# Mutating a minibinder against a bacterial four helix bundle protein

The target is a four helix bundle protein from bacteria.

Target sequence: MAKITSHTELEVYQKALDAAKRLFRLSKSFPKEETYSLTDQVRRSSRSVCANLAEAWRKRRYEGAFIAKLSDAEGEAAETQVWLEFAVDAGYLHRDEAKPLYLAYDEVIRTLVGMINHADKWVLPGKPTSDAT

Starting binder, the first template: MEELIERVAGIIFPGSKKLKEVVKEEGLKRAKEMGNLDQPQYFKLMKFIARGGLKVAKENILDRYKKPSPEQEKRIAKQVLEEFKKEAKK

Predicted structure:
Amino acid sequence: MAKITSHTELEVYQKALDAAKRLFRLSKSFPKEETYSLTDQVRRSSRSVCANLAEAWRKRRYEGAFIAKLSDAEGEAAETQVWLEFAVDAGYLHRDEAKPLYLAYDEVIRTLVGMINHADKWVLPGKPTSDAT
Amino acid sequence: MEELIERVAGIIFPGSKKLKEVVKEEGLKRAKEMGNLDQPQYFKLMKFIARGGLKVAKENILDRYKKPSPEQEKRIAKQVLEEFKKEAKK
């Protein structure tokens, strides 16, 4: 079977990217007063999930580095959920609009936790097991 | 306010009722210290709670949905209090 060769082939990356795009579109309706506060922060955190996943993929030679970047991505996903709660509380989003995104980030978080718990299956193998001469 | 802080605390520590309560109590304490909040101060309060809490959670718990041991809860609770103290000075 073909192996994944790029972070763009990861289902969790694709889900995080889709959620970030959807969040960007919803955030266009946020008040201009939030341009450099809530809107900036929620766009940054949602995009950082994707960036940290790409970085984790590049660092999977080392289990510790891989886990650290996945943990960073999980933290950014949780931070995005916090900003969604704030947006609903402030009246910028109806709860029905925010809920699908909240659930999307919950799914991303659960997948990241699964990857962290099974990091040994994701890391690149060490040196070749033999030298054929 | 209190409901929002509680929801945020639950996002930070979904697997520990004790740690959720510590975050909630510190957030409410900070809100009272700040007094009446306009929108920029309200956002600043939420950033204080989210960033401080999530930093500690990330540094101490790999799976935030699993309940920590009582020893871990005590240690992490101390770190939450210390981190919020640092964030309050900013």

All structures and binding outcomes described here are computed by a prediction model, and none is measured.

## 1. F43Y/M46F/K58E

With F43Y/M46F/K58E, all in the binder's third helix, predicted binding is much weaker. In the template, F43 nestles among the target's S37, L38, Q41, W83 and F86. Binder M46 also leans on target F86, and binder K58 forms a salt bridge with target D72.

The variant cannot be placed reliably. Glutamate may repel D72, and the larger side chains may crowd the area around F86, but these effects cannot be separated. The template stays.

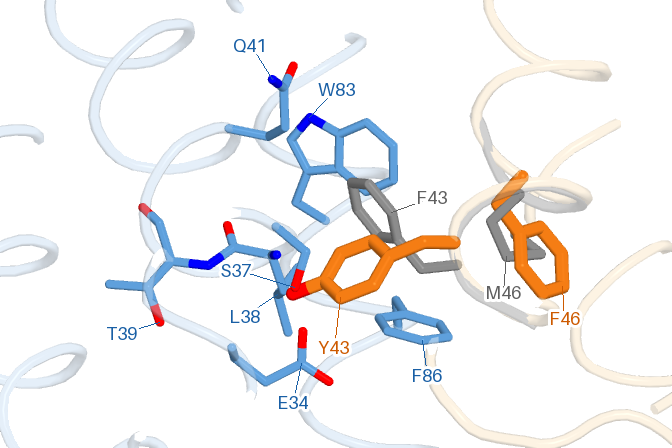
F43Y and M46F laid onto the template's pose, with old side chains in gray, new ones in orange and target residues, including L38, W83 and F86, in blue. Only one of the repeated predictions is pictured each time, with dashes for its possible hydrogen bonds; the discussion ignores those that don't recur across predictions.

## 2. V8I/I11E

The first-helix variant V8I/I11E ranks far lower and is dropped. The template's V8 touches target V82, while its I11 lies against the target's A78, Q81, V82 and Y102. No dependable pose emerges after the change. A short, negatively charged side chain plausibly suits this largely nonpolar patch poorly, though the added bulk at binder position 8 could also contribute.

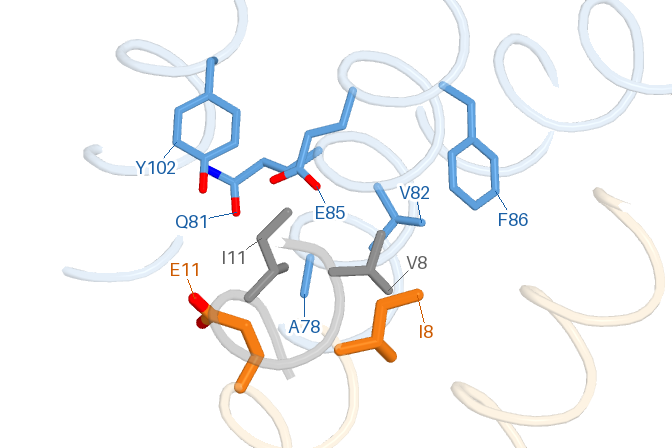
V8I and I11E beside target A78, Q81, V82, E85, F86 and Y102.

## 3. Q39A/Y42H/R64K

Q39A/Y42H/R64K, spread along the third helix, ranks higher and becomes the template. Alanine at 39 gives up hydrogen bonds to the target's E34 and Y92. Histidine at 42 still rests on target F86 but lacks tyrosine's hydrogen bond to target D89. Lysine at 64 keeps the salt bridge to target E74 without arginine's additional packing. These are all losses, so the contacts do not explain the gain.

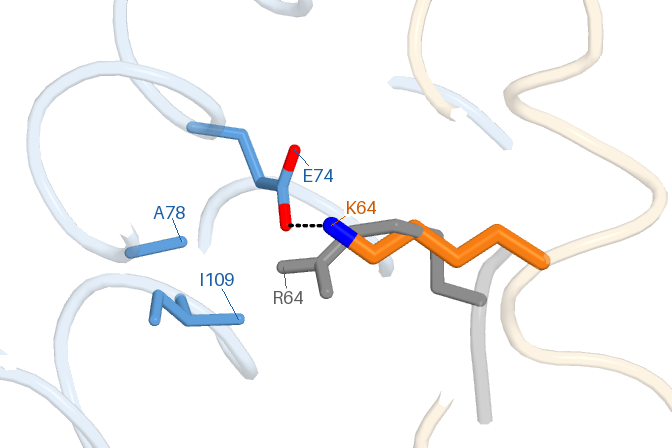
R64K with target E74, A78 and I109.

## 4. E33K/A39Q

Predicted binding is stronger with E33K/A39Q, and both mutations carry forward. Alanine at 39 has no lasting contact, whereas the restored glutamine hydrogen bonds to target Y92. Position 33, in the binder's second helix, makes no stable contact before or after.

The hydrogen bond may help, and so may a more positive binder facing an acidic site. Since the mutations arrive together, neither can claim the credit.

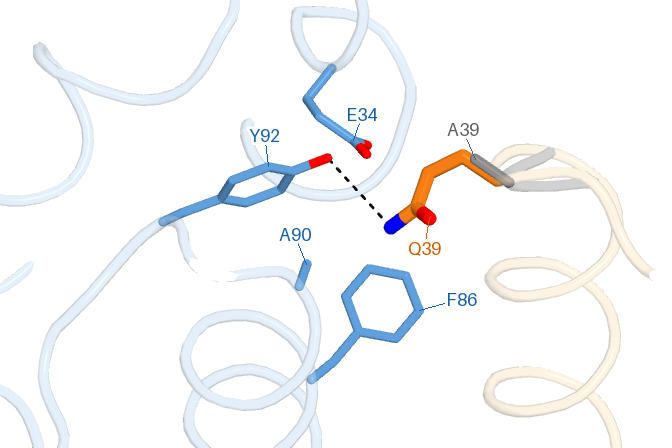
A39Q near target E34, F86, A90 and Y92.

## 5. I11R/H42R

I11R/H42R ranks about level with the template, which is kept. Arginine at 11 loses isoleucine's contacts with target A78 and V82, stays against Q81 and Y102, and adds packing and a salt bridge with target E85. Arginine at 42 keeps target F86 and pairs with D89.

Arginine's long carbon stem can cover nonpolar surface while its tip reaches an acid. Here the new charge pairs may simply offset the lost packing.

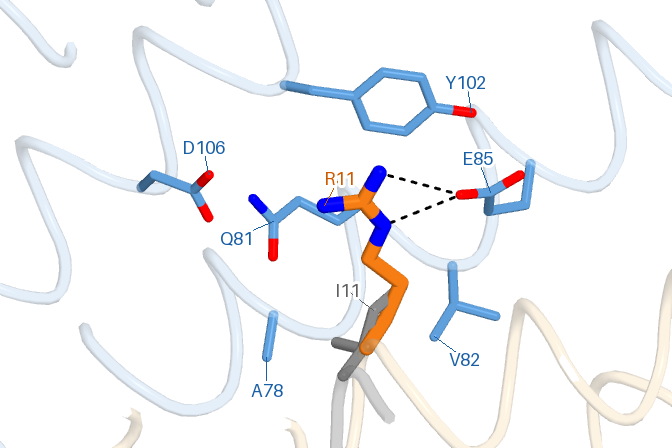
I11R among target A78, Q81, V82, E85 and Y102.

## 6. K64H/Y65Q

K64H/Y65Q makes predicted binding much weaker and is set aside. Late in the template's third helix, K64 pairs with target E74, while Y65 hydrogen bonds to target D106 and lies against I109 and R110. Neither replacement holds a contact, and the binder shifts, losing packing as far away as its L4. A likely contributor is the loss of tyrosine's broad ring, which glutamine cannot imitate.

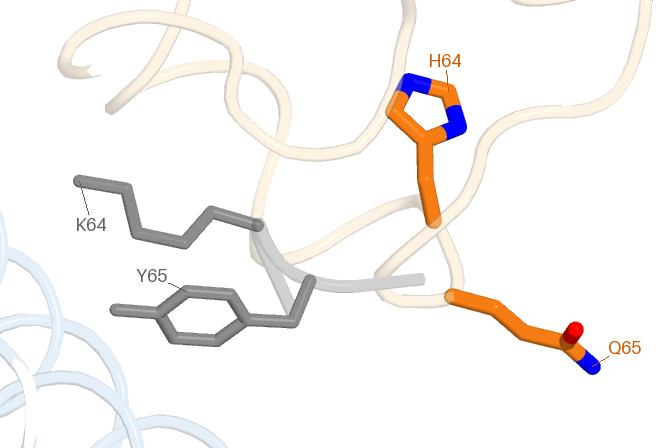
K64H and Y65Q, with the old binder laid onto the new pose.

## 7. Q39L/L54R

The variant Q39L/L54R ranks far below the template and is not kept. Leucine at 39 trades the hydrogen bond to target Y92 for contact with A90. Midway along the third helix, binder L54 sits on target A78 and E79, and arginine replaces that packing with salt bridges to target E76 and E79.

Meanwhile, binder R51 loses its own bridge to E79. The new charge may be competing for a partner while sacrificing a close nonpolar fit.

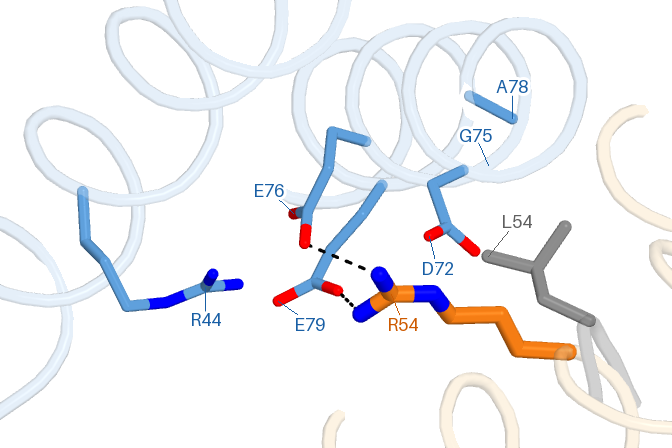
L54R with target residues including E76, A78 and E79.

## 8. F43Y/D63L

Predicted binding is essentially unchanged by F43Y/D63L, so the template stands. Tyrosine at 43 meets the same target residues as phenylalanine, suggesting room for its hydroxyl. That casts more suspicion on M46F and K58E in the first variant.

The template's D63 touches target V113 and hydrogen bonds to N117. Leucine does neither, so those contacts look dispensable, unless gains such as binder M46 reaching target W83 compensate.

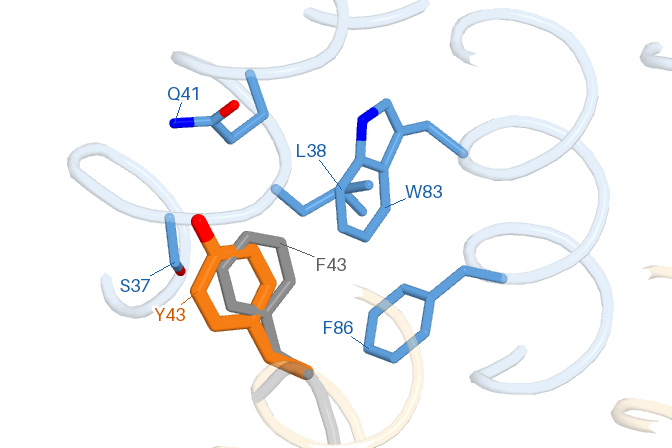
F43Y against target S37, L38, Q41, W83 and F86.

## 9. R7D/H42Y/R51N

R7D/H42Y/R51N ranks much lower and is discarded. In the template, R7 in the first helix rests on target E85, and H42 on target F86. Binder R51 hydrogen bonds to target Q41 and forms a salt bridge with E79.

The binder moves, and none of the new residues keeps a stable contact. Removing two positive charges and adding a negative one probably suits this acidic surface badly, although no single mutation is isolated.

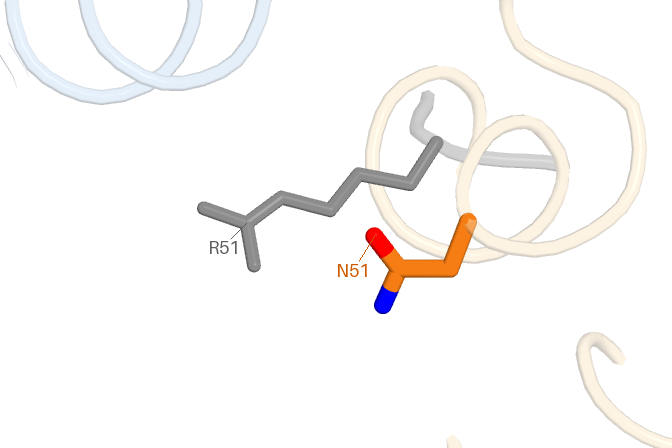
R51N, with the old binder superimposed on the new pose.

## 10. L4N/H42L

For L4N/H42L, predicted binding is far weaker, and the template remains. Binder L4, early in the first helix, lies across target E85, F86 and D89, and binder H42 also meets F86. The variant has no trustworthy pose to inspect. Polar asparagine should cover an aromatic ring less well than leucine does, but the change at 42 may share the blame.

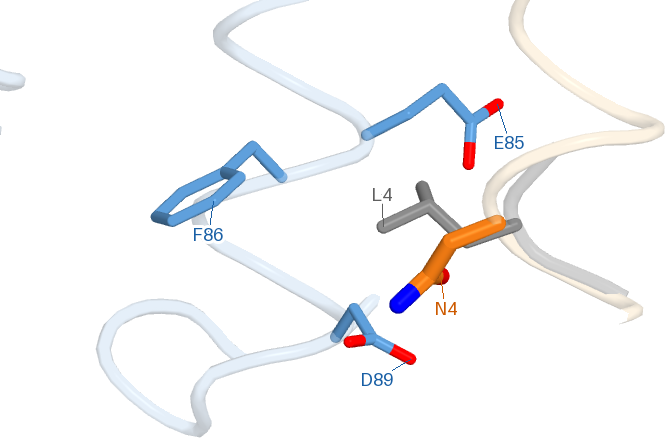
L4N laid onto the template's pose, beside target E85, F86 and D89.

## 11. L54M/K64M

L54M/K64M lands far lower in the ranking and goes no further. Methionine at 54 keeps leucine's contacts with target A78 and E79 and also reaches V82, while methionine at 64 loses the salt bridge to target E74.

Elsewhere, binder I11 comes off target Y102 and binder F43 comes off target F86. The longer side chain at 54 may gain its local contact at the expense of the wider fit.

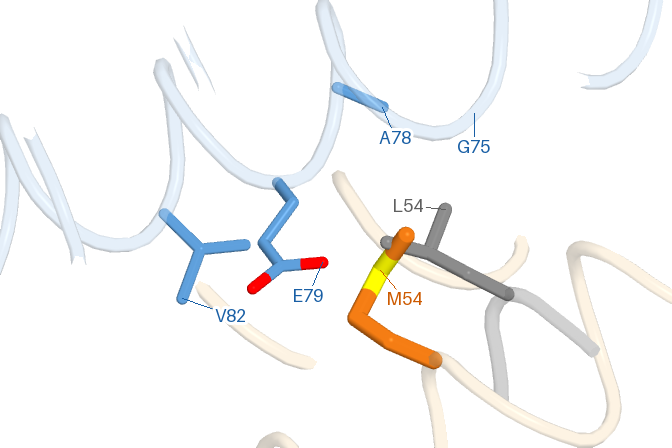
L54M over target G75, A78, E79 and V82.

## 12. R51Y/D63T

R51Y/D63T leaves predicted binding about the same and is not adopted. Tyrosine at 51 preserves the hydrogen bond to target Q41 and the packing against E79, with a hydrogen bond replacing the salt bridge. It also removes a positive charge near target R44, which may balance the trade. Threonine at 63 loses target V113 and N117, again suggesting that aspartate contributes little there.

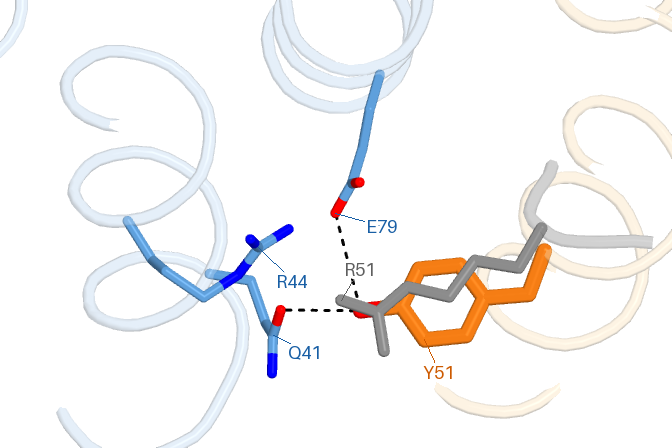
R51Y near target Q41, R44 and E79.

## 13. L4K/L54H

Predicted binding is much weaker with L4K/L54H, so neither mutation is kept. The template's leucines cover target E85, F86 and D89 from position 4, and A78 and E79 from position 54. With more polar replacements, the binder finds no convincing placement. Both leucines have acidic neighbors on the target, yet their nonpolar packing seems to matter more than a chance at polar pairing.

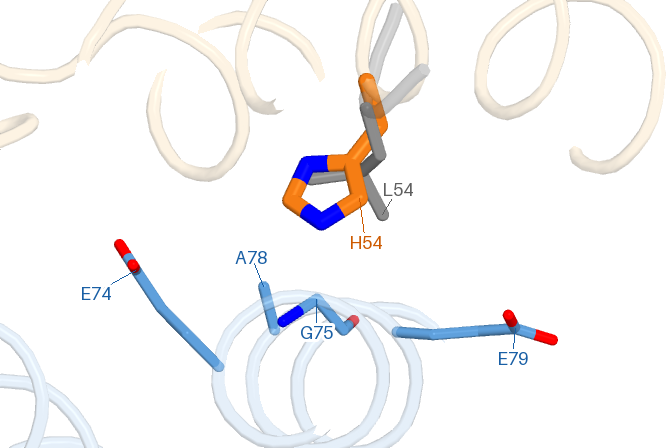
L54H laid onto the template's pose, with target E74, G75, A78 and E79.

## 14. I11L/Y65L

I11L/Y65L ranks far lower, leaving the template in place. The pose is too uncertain to show new contacts. Leucine at 11 changes the branching of the side chain that meets target V82 and Y102, while leucine at 65 removes both the ring that lies on target I109 and its hydrogen-bonding hydroxyl. Being hydrophobic is apparently not enough at one or both positions.

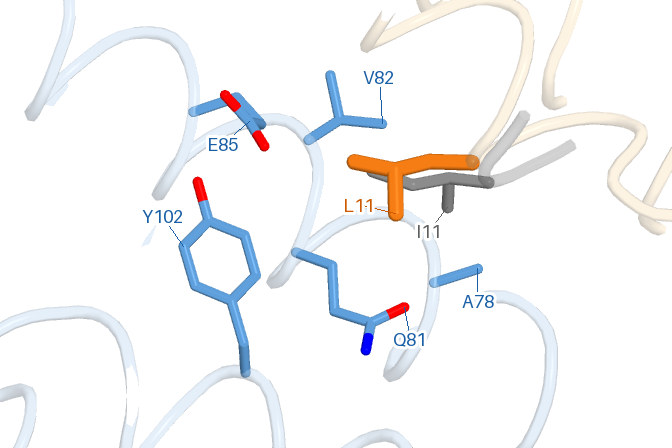
I11L beside target A78, Q81, V82, E85 and Y102.

## 15. H42K/K64N

With H42K/K64N, predicted binding is stronger, and the variant becomes the template. Lysine at 42 lies against target F86 as histidine does, presumably using its carbon stem. Asparagine at 64 has no lasting contact, so the salt bridge to target E74 appears unnecessary.

Binder I61 now settles on target E74 and V113, and binder M46 reaches target W83 as binder K47 leaves it. Binder R51 loses its hydrogen bond to target Q41 but also escapes the like charge of R44. This rearrangement may explain the gain, though which mutation drives it is unclear.

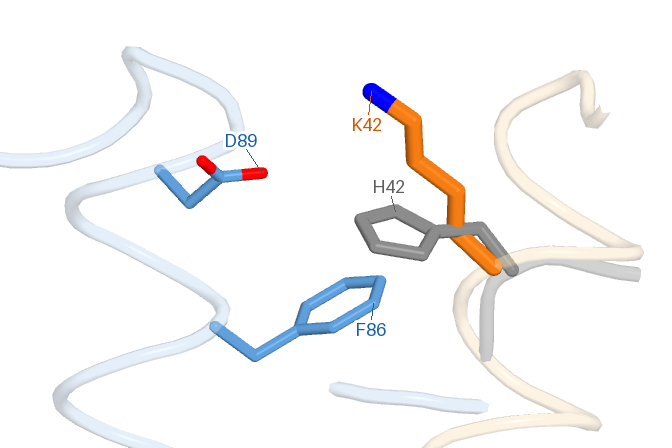
H42K next to target F86 and D89.

## 16. F43V/L54V

The variant F43V/L54V ranks much lower and is dropped. Both mutations shrink side chains that the template presses against the target, F43 around target L38, W83 and F86, and L54 on target A78 and E79. No reliable pose remains. Valine is probably too short to fill one or both spaces, and it is also less favorable in a helix.

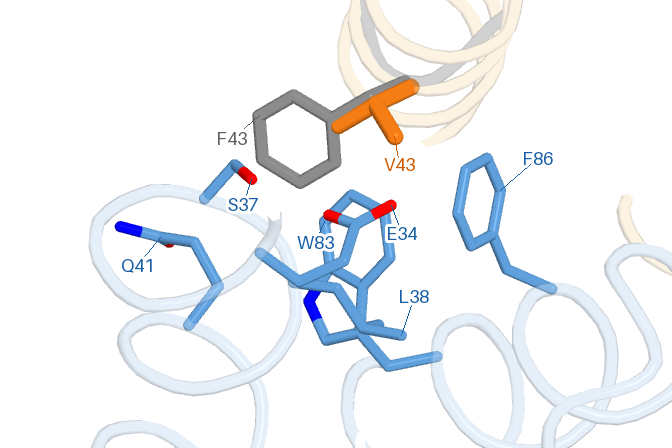
F43V laid onto the template's pose, among target S37, L38, Q41, W83 and F86.

## The best design

The best design is variant 15, which ranks far higher than the start and has a confidently predicted interface. Its net mutations are E33K/Y42K/R64N.

Final sequence: MEELIERVAGIIFPGSKKLKEVVKEEGLKRAKKMGNLDQPQKFKLMKFIARGGLKVAKENILDNYKKPSPEQEKRIAKQVLEEFKKEAKK

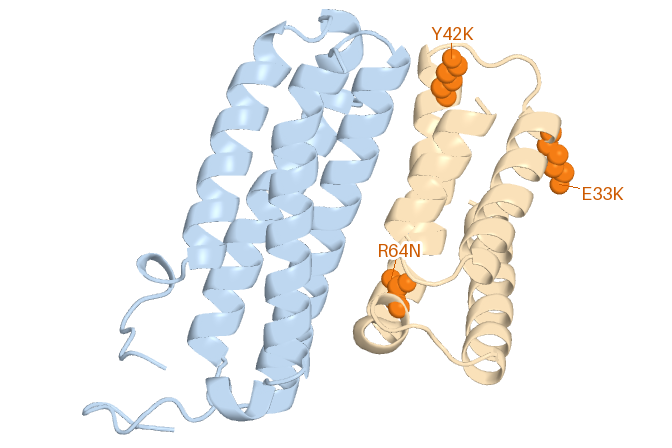
The final complex, with the target in pale blue, the binder in pale orange and side chains that differ from the start as orange spheres.

## What this target wants from a binder

The predictions favor close nonpolar packing from the binder's first and third helices. Around target W83 and F86, that means an aromatic ring at binder position 43, phenylalanine or tyrosine, supported by binder L4 and M46. Around target A78 and V82, it means binder V8, I11 and especially L54, since every variant replacing that leucine ranks far lower. At the other end, binder I61, L62 and Y65 cover the target's I109, V113 and I116, with the tyrosine hydrogen bonding to target E74 in the final design.

The predictions allow more freedom at binder positions 42, 51, 63 and 64. They favor lysine at 42 together with asparagine at 64, and tolerate tyrosine at 51 and even arginine at 11 in the combinations tried. Extra salt bridges do not by themselves signal stronger predicted binding.

The predictions disfavor variants that put acids at binder positions 7, 11 or 58, make position 4 polar, replace L54, or remove the rings at 43 and 65. Because every variant combines mutations, these preferences for individual positions remain inferences.